# Side-chain recognition between a minibinder and a Roseateles protein

The target was a glutaredoxin domain-containing protein from Roseateles, possibly a single domain of it: MAWRELWPLLAIVAVVWGLSTWARQGLHEGQAQSLRERAKPGDIVMLSSRSCAYCSQAREWFEAERIPYAECFIESNAQCAQRFRETLAQGTPTFLVRGQVIVGLDRARMVALLEQAGAVQR

The starting design was a 69-residue minibinder: GPINDNQKDFLQSIIAILASIELIKIYLEYKREAAREGGKGEEERRRRFLRKLAKAIIKYLILWIIVIL

Folding the sequences together gives this model.
């Protein structure tokens, strides 16, 4: 294939991937900013497992974005294990956001729960 | 909604791959037609290409929006 015919194809691929990744990253950064502005210490608790890859990915994101959160390891803390069983979730990570249960990392739902100004568990 | 952010990221990658494949096919079809026809009917050929391109862009934008919602 001639190099002149490759450039338009490479450009199409680069534009599609670039726009897709840029849009995804912008969405996650905007969600992180909303969480930083609204989350108080104690609002976000991650029920976590030490060998869980998704837990590690979530931890890295919360740490990198400087979002206040607490991590509760279900293997080594009986109260964390009890809280996890009470959620009826089938896996980790599971988040307690102002007492509401979110199974897995769902940034949009987490933002929505914290945007409910003055929300109290009912 | 019903799918977590890791699942959304995976679906968005699939949509990007499918969009790349379709856009490449549209471009290659246009180049083949241009080579076969020479300069004849260039305006008609360009209009067809732009229509196909616009339809594909709209389709994949809608799919992308559905996944993030």
């Amino acid at each position: 294939m001639a190099w002149r015919e490759l450039w338009p194809l490479l450009a199409i691929v680069a534009v599609v991937w670039g726009l897709s990744t840029w849009a995804r990253q912008g969405l996650h950064e905007g969600q992180a900013q909303s969480l930083r502005e609204r989350a108080k210490p104690g609002d976000i608790v991650m029920l976590s497992s030490r060998s869980c890859a998704y837990c590690s990915q979530a931890r890295e994101w919360f740490e990198a974005e400087r979002i206040p959160y607490a991590e509760c390891f279900i293997e080594s803390n009986a109260q964390c294990a009890q809280r996890f069983r009470e959620t009826l979730a089938q896996g980790t990570p599971t988040f307690l956001v102002r007492g509401q249960v979110i199974v897995g990392l769902d940034r949009a739902r987490m933002v929505a729960l914290l945007e409910q100004a003055g929300a109290v568990q009912r | 909604g019903p799918i977590n952010d890791n699942q959304k990221d995976f679906l968005q990658s699939i949509i990007a791959i499918l969009a790349s494949i379709e856009l490449i096919k549209i471009y290659l079809e246009y180049k083949r037609e241009a080579a076969r026809e020479g300069g004849k009917g260039e305006e008609e050929r360009r209009r067809r290409f732009l229509r196909k391109l616009a339809k594909a862009i709209i389709k994949y934008l809608i799919l992308w929006i559905i996944v993030i919602l």

All structures and effects on binding described here were computed, not measured.

The binder's first helix supplied most of the interface. Near its beginning, Asp5 formed a salt bridge with target Arg107, Asn6 lay against target Tyr54, and Asp9 met target Arg24. Binder Ser13, Ala16 and Ile17 gathered around target Trp17, while binder Leu23, Ile24, Tyr27 and Leu28 covered a nonpolar patch formed by target Pro8, Leu9 and Ile12. From the second helix, Trp64 rested on target Ala23.

Each variant was compared with the working design, the best found up to that point. All mutations were in the binder.

## 1. N6S

With N6S, predicted binding was greatly reduced. Asn6 had lain against target Tyr54, and the variant could not be placed reliably on the target. Serine may have been too short to preserve that contact.

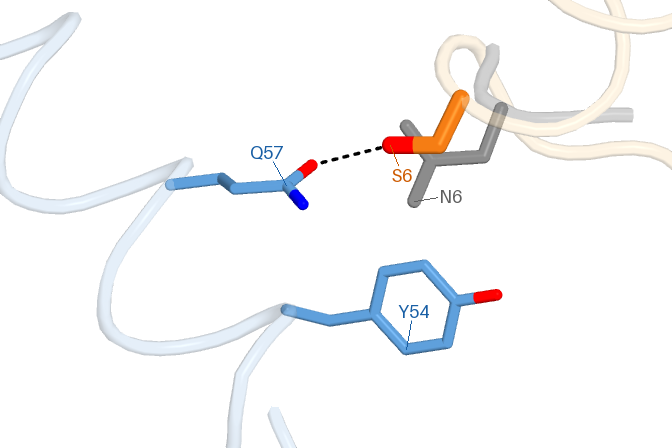
N6S near target Tyr54 and Gln57, with the old side chain in gray, the new one in orange and target residues in blue. Throughout, dashed lines are the polar contacts of just the one model drawn; the discussion ignores those that don't recur across predictions.

## 2. L23V

The L23V variant ranked far lower than the starting design. Leu23 had packed against target Ile12, and no dependable binding mode emerged with valine. Its shorter reach and lower helix propensity are both plausible causes.

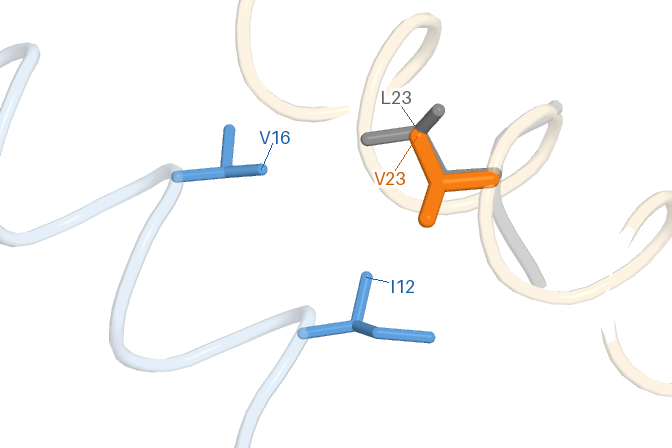
L23V, overlaid on the earlier design's pose, with target Ile12 and Val16.

## 3. N6L

The calculation strongly disfavored N6L, and the binder's placement became uncertain. Leucine is close to asparagine in size, so this result, together with N6S, suggested that the polar amide or its shape mattered beside target Tyr54.

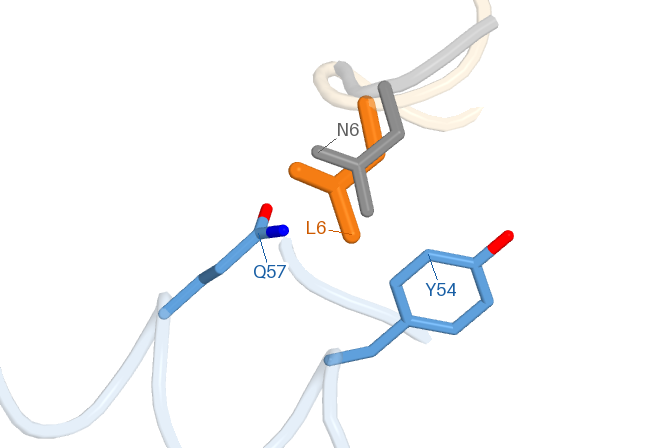
N6L with target Tyr54 and Gln57.

## 4. S20T

S20T left predicted binding essentially unchanged and was not kept. Serine had grazed target Val13 and Val16, and threonine added only a glancing contact with target Trp17. Binder Asn4 gained contact with target Gly104, perhaps offsetting the packing lost by binder Ser13 and Leu28 on target Trp17 and Leu9, respectively.

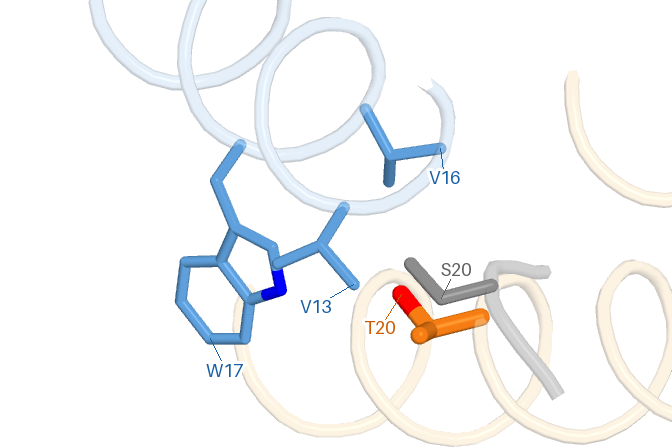
S20T beside target Val13, Val16 and Trp17.

## 5. I3L and L69Q

Together, I3L and L69Q ranked higher and gave a new working design. Neither original loop residue had made a steady target contact. Leu3 only brushed target Asp106 and Gln69 found no partner, so the contacts did not explain the gain, and neither mutation could be credited alone.

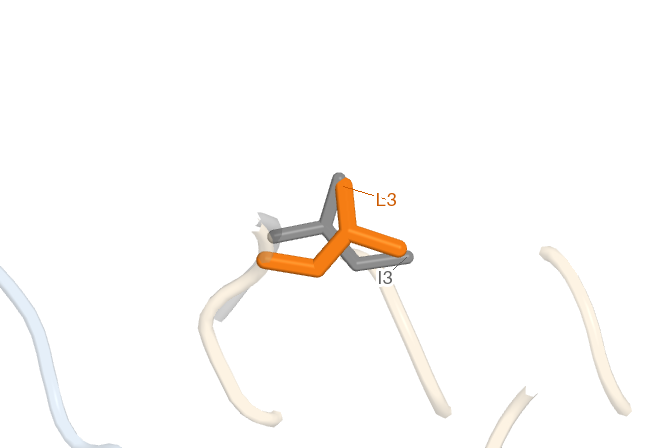
I3L, with no target residue near enough to be drawn.

## 6. S13D

The modelled interface improved with S13D, which was carried forward. In the working design, Ser13 had only skimmed target Trp17 and Arg24. Aspartate packed against the tryptophan and formed a salt bridge with the arginine, while binder Ile24 gained contact with target Ile12. The new pairing of opposite charges was the likeliest source of the benefit.

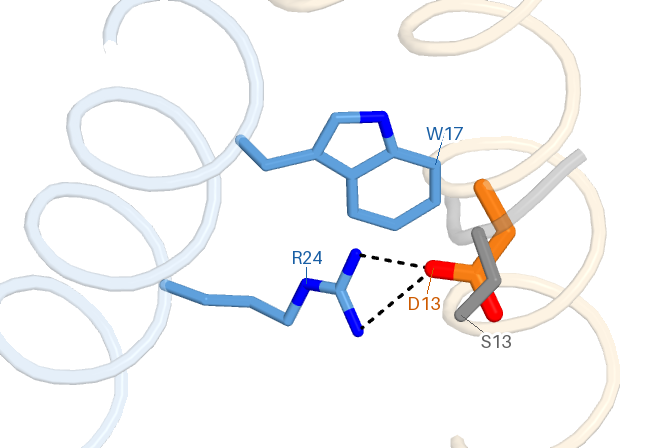
S13D with target Trp17 and Arg24.

## 7. D13E and A16F

Combining D13E with A16F sharply reduced predicted binding. Both original residues had contacted target Trp17, with Asp13 also bridging to target Arg24, but the variant yielded no trustworthy complex. Glutamate may have misplaced the charge, or phenylalanine may have crowded a space suited to alanine.

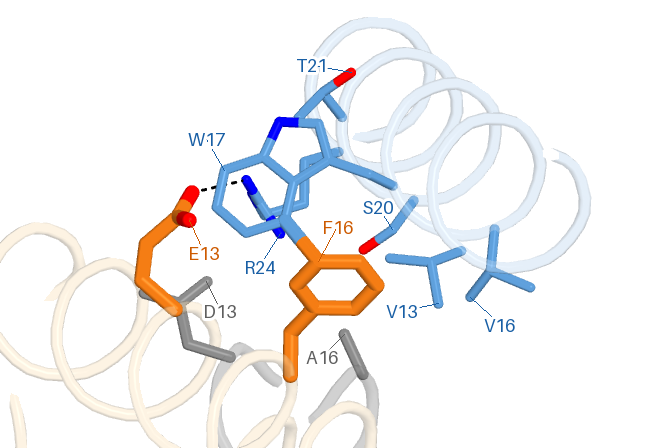
A16F and D13E among target Val13, Val16, Trp17, Ser20, Thr21 and Arg24.

## 8. I68A

I68A was expected to enhance affinity and joined the working design. Ile68 had rested on target Leu27, which alanine scarcely reached. Elsewhere, binder Lys8 gained a salt bridge to target Asp106, binder Asp9 packed against target Arg24, and binder Trp64 hydrogen-bonded to target Ser20, although binder Gln12 lost its packing on that arginine. Removing bulk may have let the helices settle into better polar contacts.

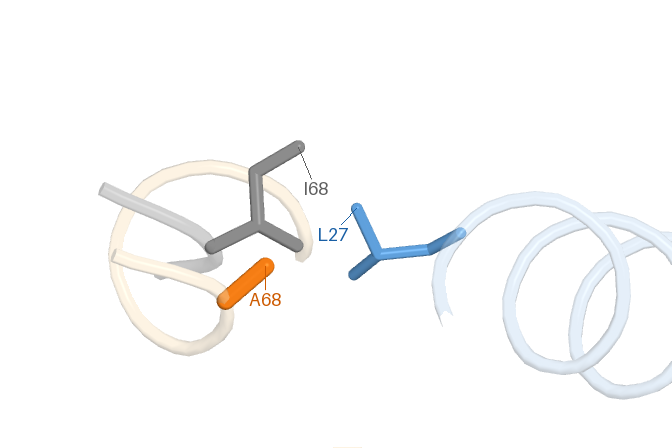
I68A beside target Leu27.

## 9. D5Y

With D5Y, the modelled interface deteriorated. Tyrosine lay against target Gly104, Leu105 and Asp106, but the salt bridge to target Arg107 and the hydrogen bonds to the backbone of target Leu105 and Arg107 were gone. These bonds apparently outweighed any repulsion between binder Asp5 and target Asp106.

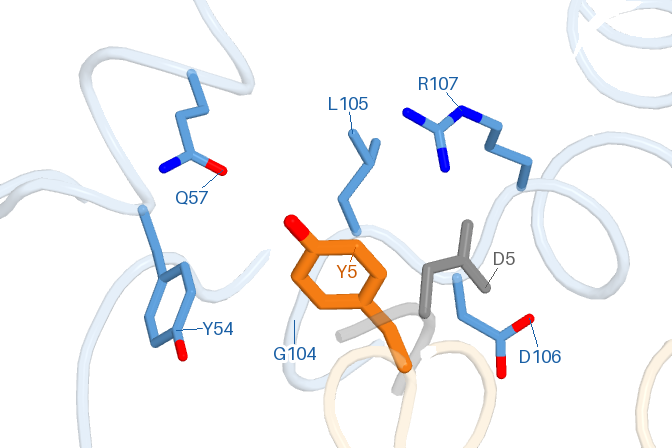
D5Y with target Tyr54, Gln57, Gly104, Leu105, Asp106 and Arg107.

## 10. L28M

The L28M variant ranked level with the working design, which stayed in place. Methionine covered target Leu9 as leucine had, suggesting that either nonpolar side chain could serve.

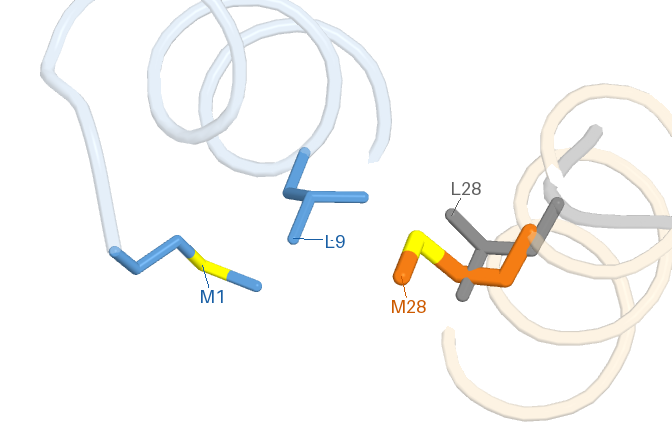
L28M near target Met1 and Leu9.

## 11. D9R and W64R

The pair D9R and W64R was heavily disfavored by the calculation, leaving no credible bound arrangement. Asp9 had formed a salt bridge with target Arg24, and Trp64 had engaged target Ser20, Ala23 and Arg24. New positive charges near that arginine probably caused repulsion, although loss of the indole ring could also have contributed.

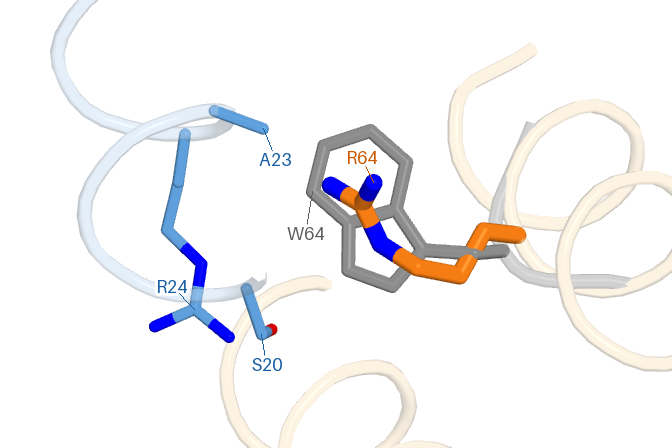
W64R, superposed on the earlier design's pose, with target Ser20, Ala23 and Arg24.

## 12. Q69A

Predicted binding held about steady with Q69A, which was not adopted. The terminal glutamine had by now made a faint contact with target Ala108. Alanine made no steady contact, consistent with a peripheral position.

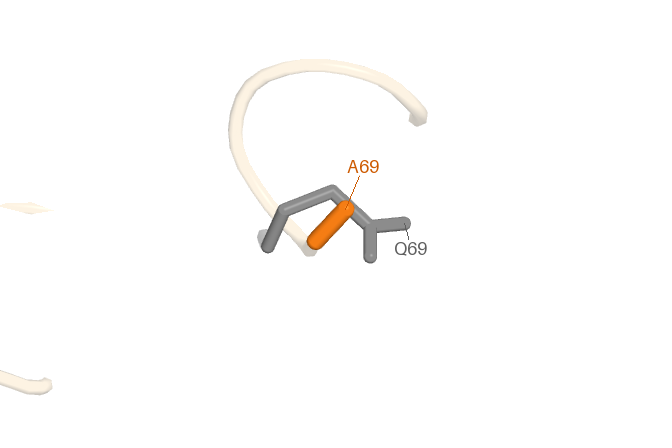
Q69A, with no target residue close enough to show.

## 13. I17V and I24M

Introducing I17V and I24M made little difference to the ranking, and neither was retained. Val17 kept the contact with target Trp17. Met24 preserved those with target Leu9 and Ile12 and also reached target Val13, but the pair brought no net benefit.

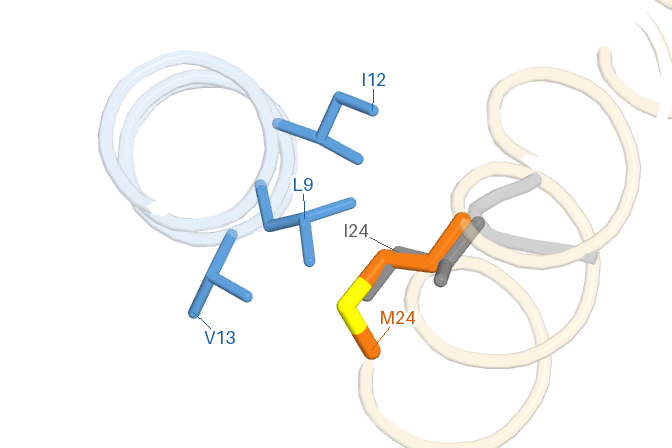
I24M with target Leu9, Ile12 and Val13.

## 14. D13S and Y27R

D13S with Y27R was expected to reduce affinity substantially. Ser13 still touched target Trp17 but could not form the salt bridge to target Arg24. Arg27 kept target Pro8 and Ile12, lost target Leu9, and brought a charge to a nonpolar patch. Also lost were binder Lys8's salt bridge to target Asp106, binder Gln12's hydrogen bond to target Arg24 (replaced by packing), and binder Ile24's contact with target Ile12. Variant 6 suggested that the return to serine contributed, but the share of each mutation remained unresolved.

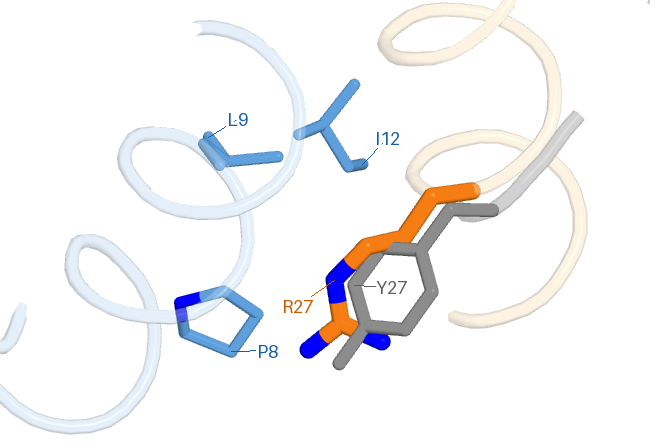
Y27R beside target Pro8, Leu9 and Ile12.

## 15. Q7I

The Q7I variant ranked lower. Neither glutamine nor isoleucine touched the target consistently, so the contacts offered no explanation.

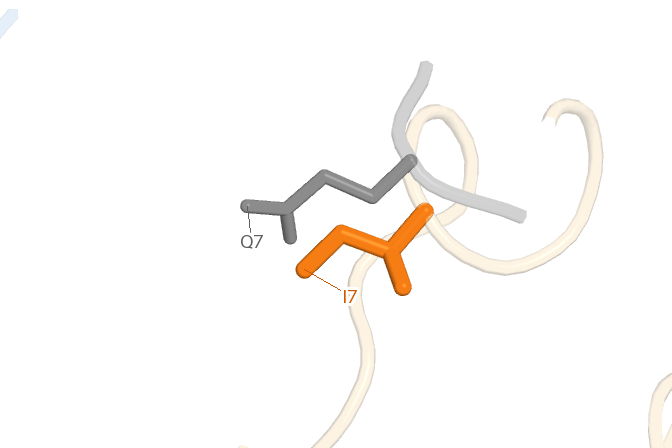
Q7I, with no target residue within drawing range.

## 16. I24V

The calculation was indifferent to I24V, and isoleucine stayed. Valine kept the contact with target Ile12 but lost target Leu9, perhaps at little cost because binder Tyr27 and Leu28 also covered that leucine.

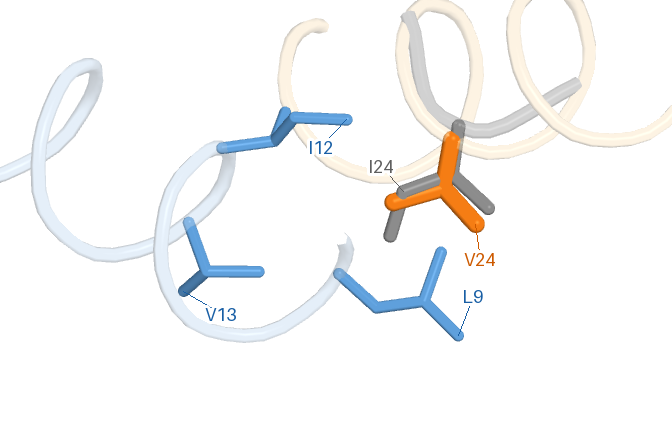
I24V with target Leu9, Ile12 and Val13.

## 17. D9E and I24V

With D9E and I24V, predicted binding was about the same, and the working design stood. Val24 again contacted only target Ile12. Glu9 still lay against target Arg24 but lacked the salt bridge and backbone hydrogen bond of Asp9, suggesting that those bonds were dispensable in this setting.

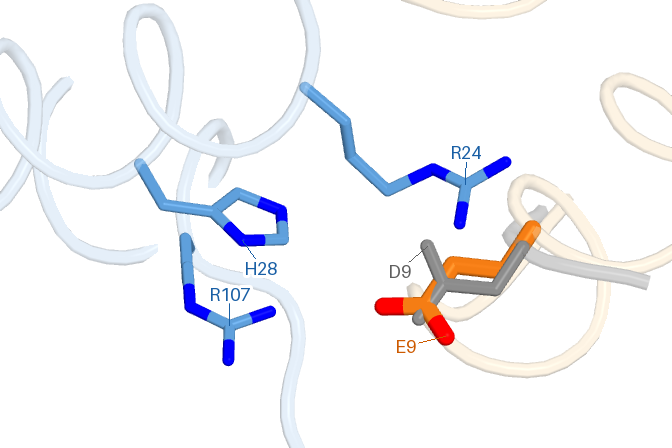
D9E near target Arg24, His28 and Arg107.

## The final design and the target's preferences

The best design was variant 8, carrying I3L, S13D, I68A and L69Q. It ranked far higher than the start, and its interface was predicted with confidence.

Its sequence was: GPLNDNQKDFLQDIIAILASIELIKIYLEYKREAAREGGKGEEERRRRFLRKLAKAIIKYLILWIIVAQ

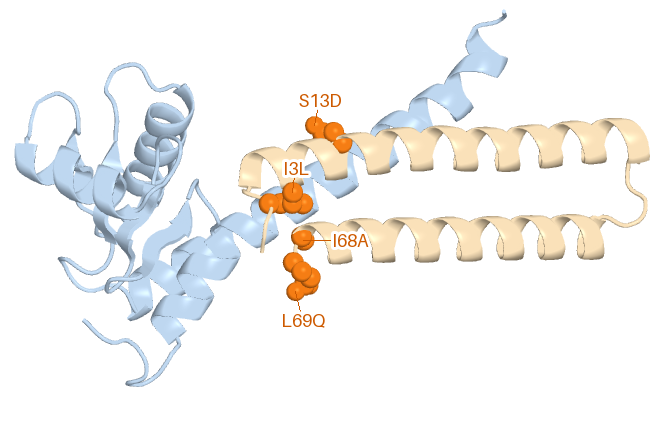
The whole final complex, with the target in pale blue, the binder in pale orange and side chains that differ from the start as orange spheres.

The predictions favored a first helix with a polar face at one end and a nonpolar face at the other. At the polar end, binder Asp5 paired with target Arg107, binder Lys8 with target Asp106, and binder Asn6 with target Tyr54. Binder Asp9, Gln12 and Asp13 surrounded target Arg24, with aspartate preferred over serine at position 13 and glutamate apparently tolerated at 9.

Farther along, the favored design placed Ala16 and Ile17 on target Trp17, and Leu23 and Tyr27 on the target's nonpolar patch. Binder positions 17, 24 and 28 accepted the similar hydrophobic residues tried. On the second helix, Trp64 lay beside target Ser20, Ala23 and Arg24, and alanine was preferred to isoleucine at binder position 68.

The calculations argued against tyrosine at binder position 5, serine or leucine at 6, isoleucine at 7 and valine at 23. They also disfavored three changes tested as pairs: larger residues at 13 and 16, arginines at 9 and 64 near target Arg24, and loss of the acid at 13 combined with arginine at 27.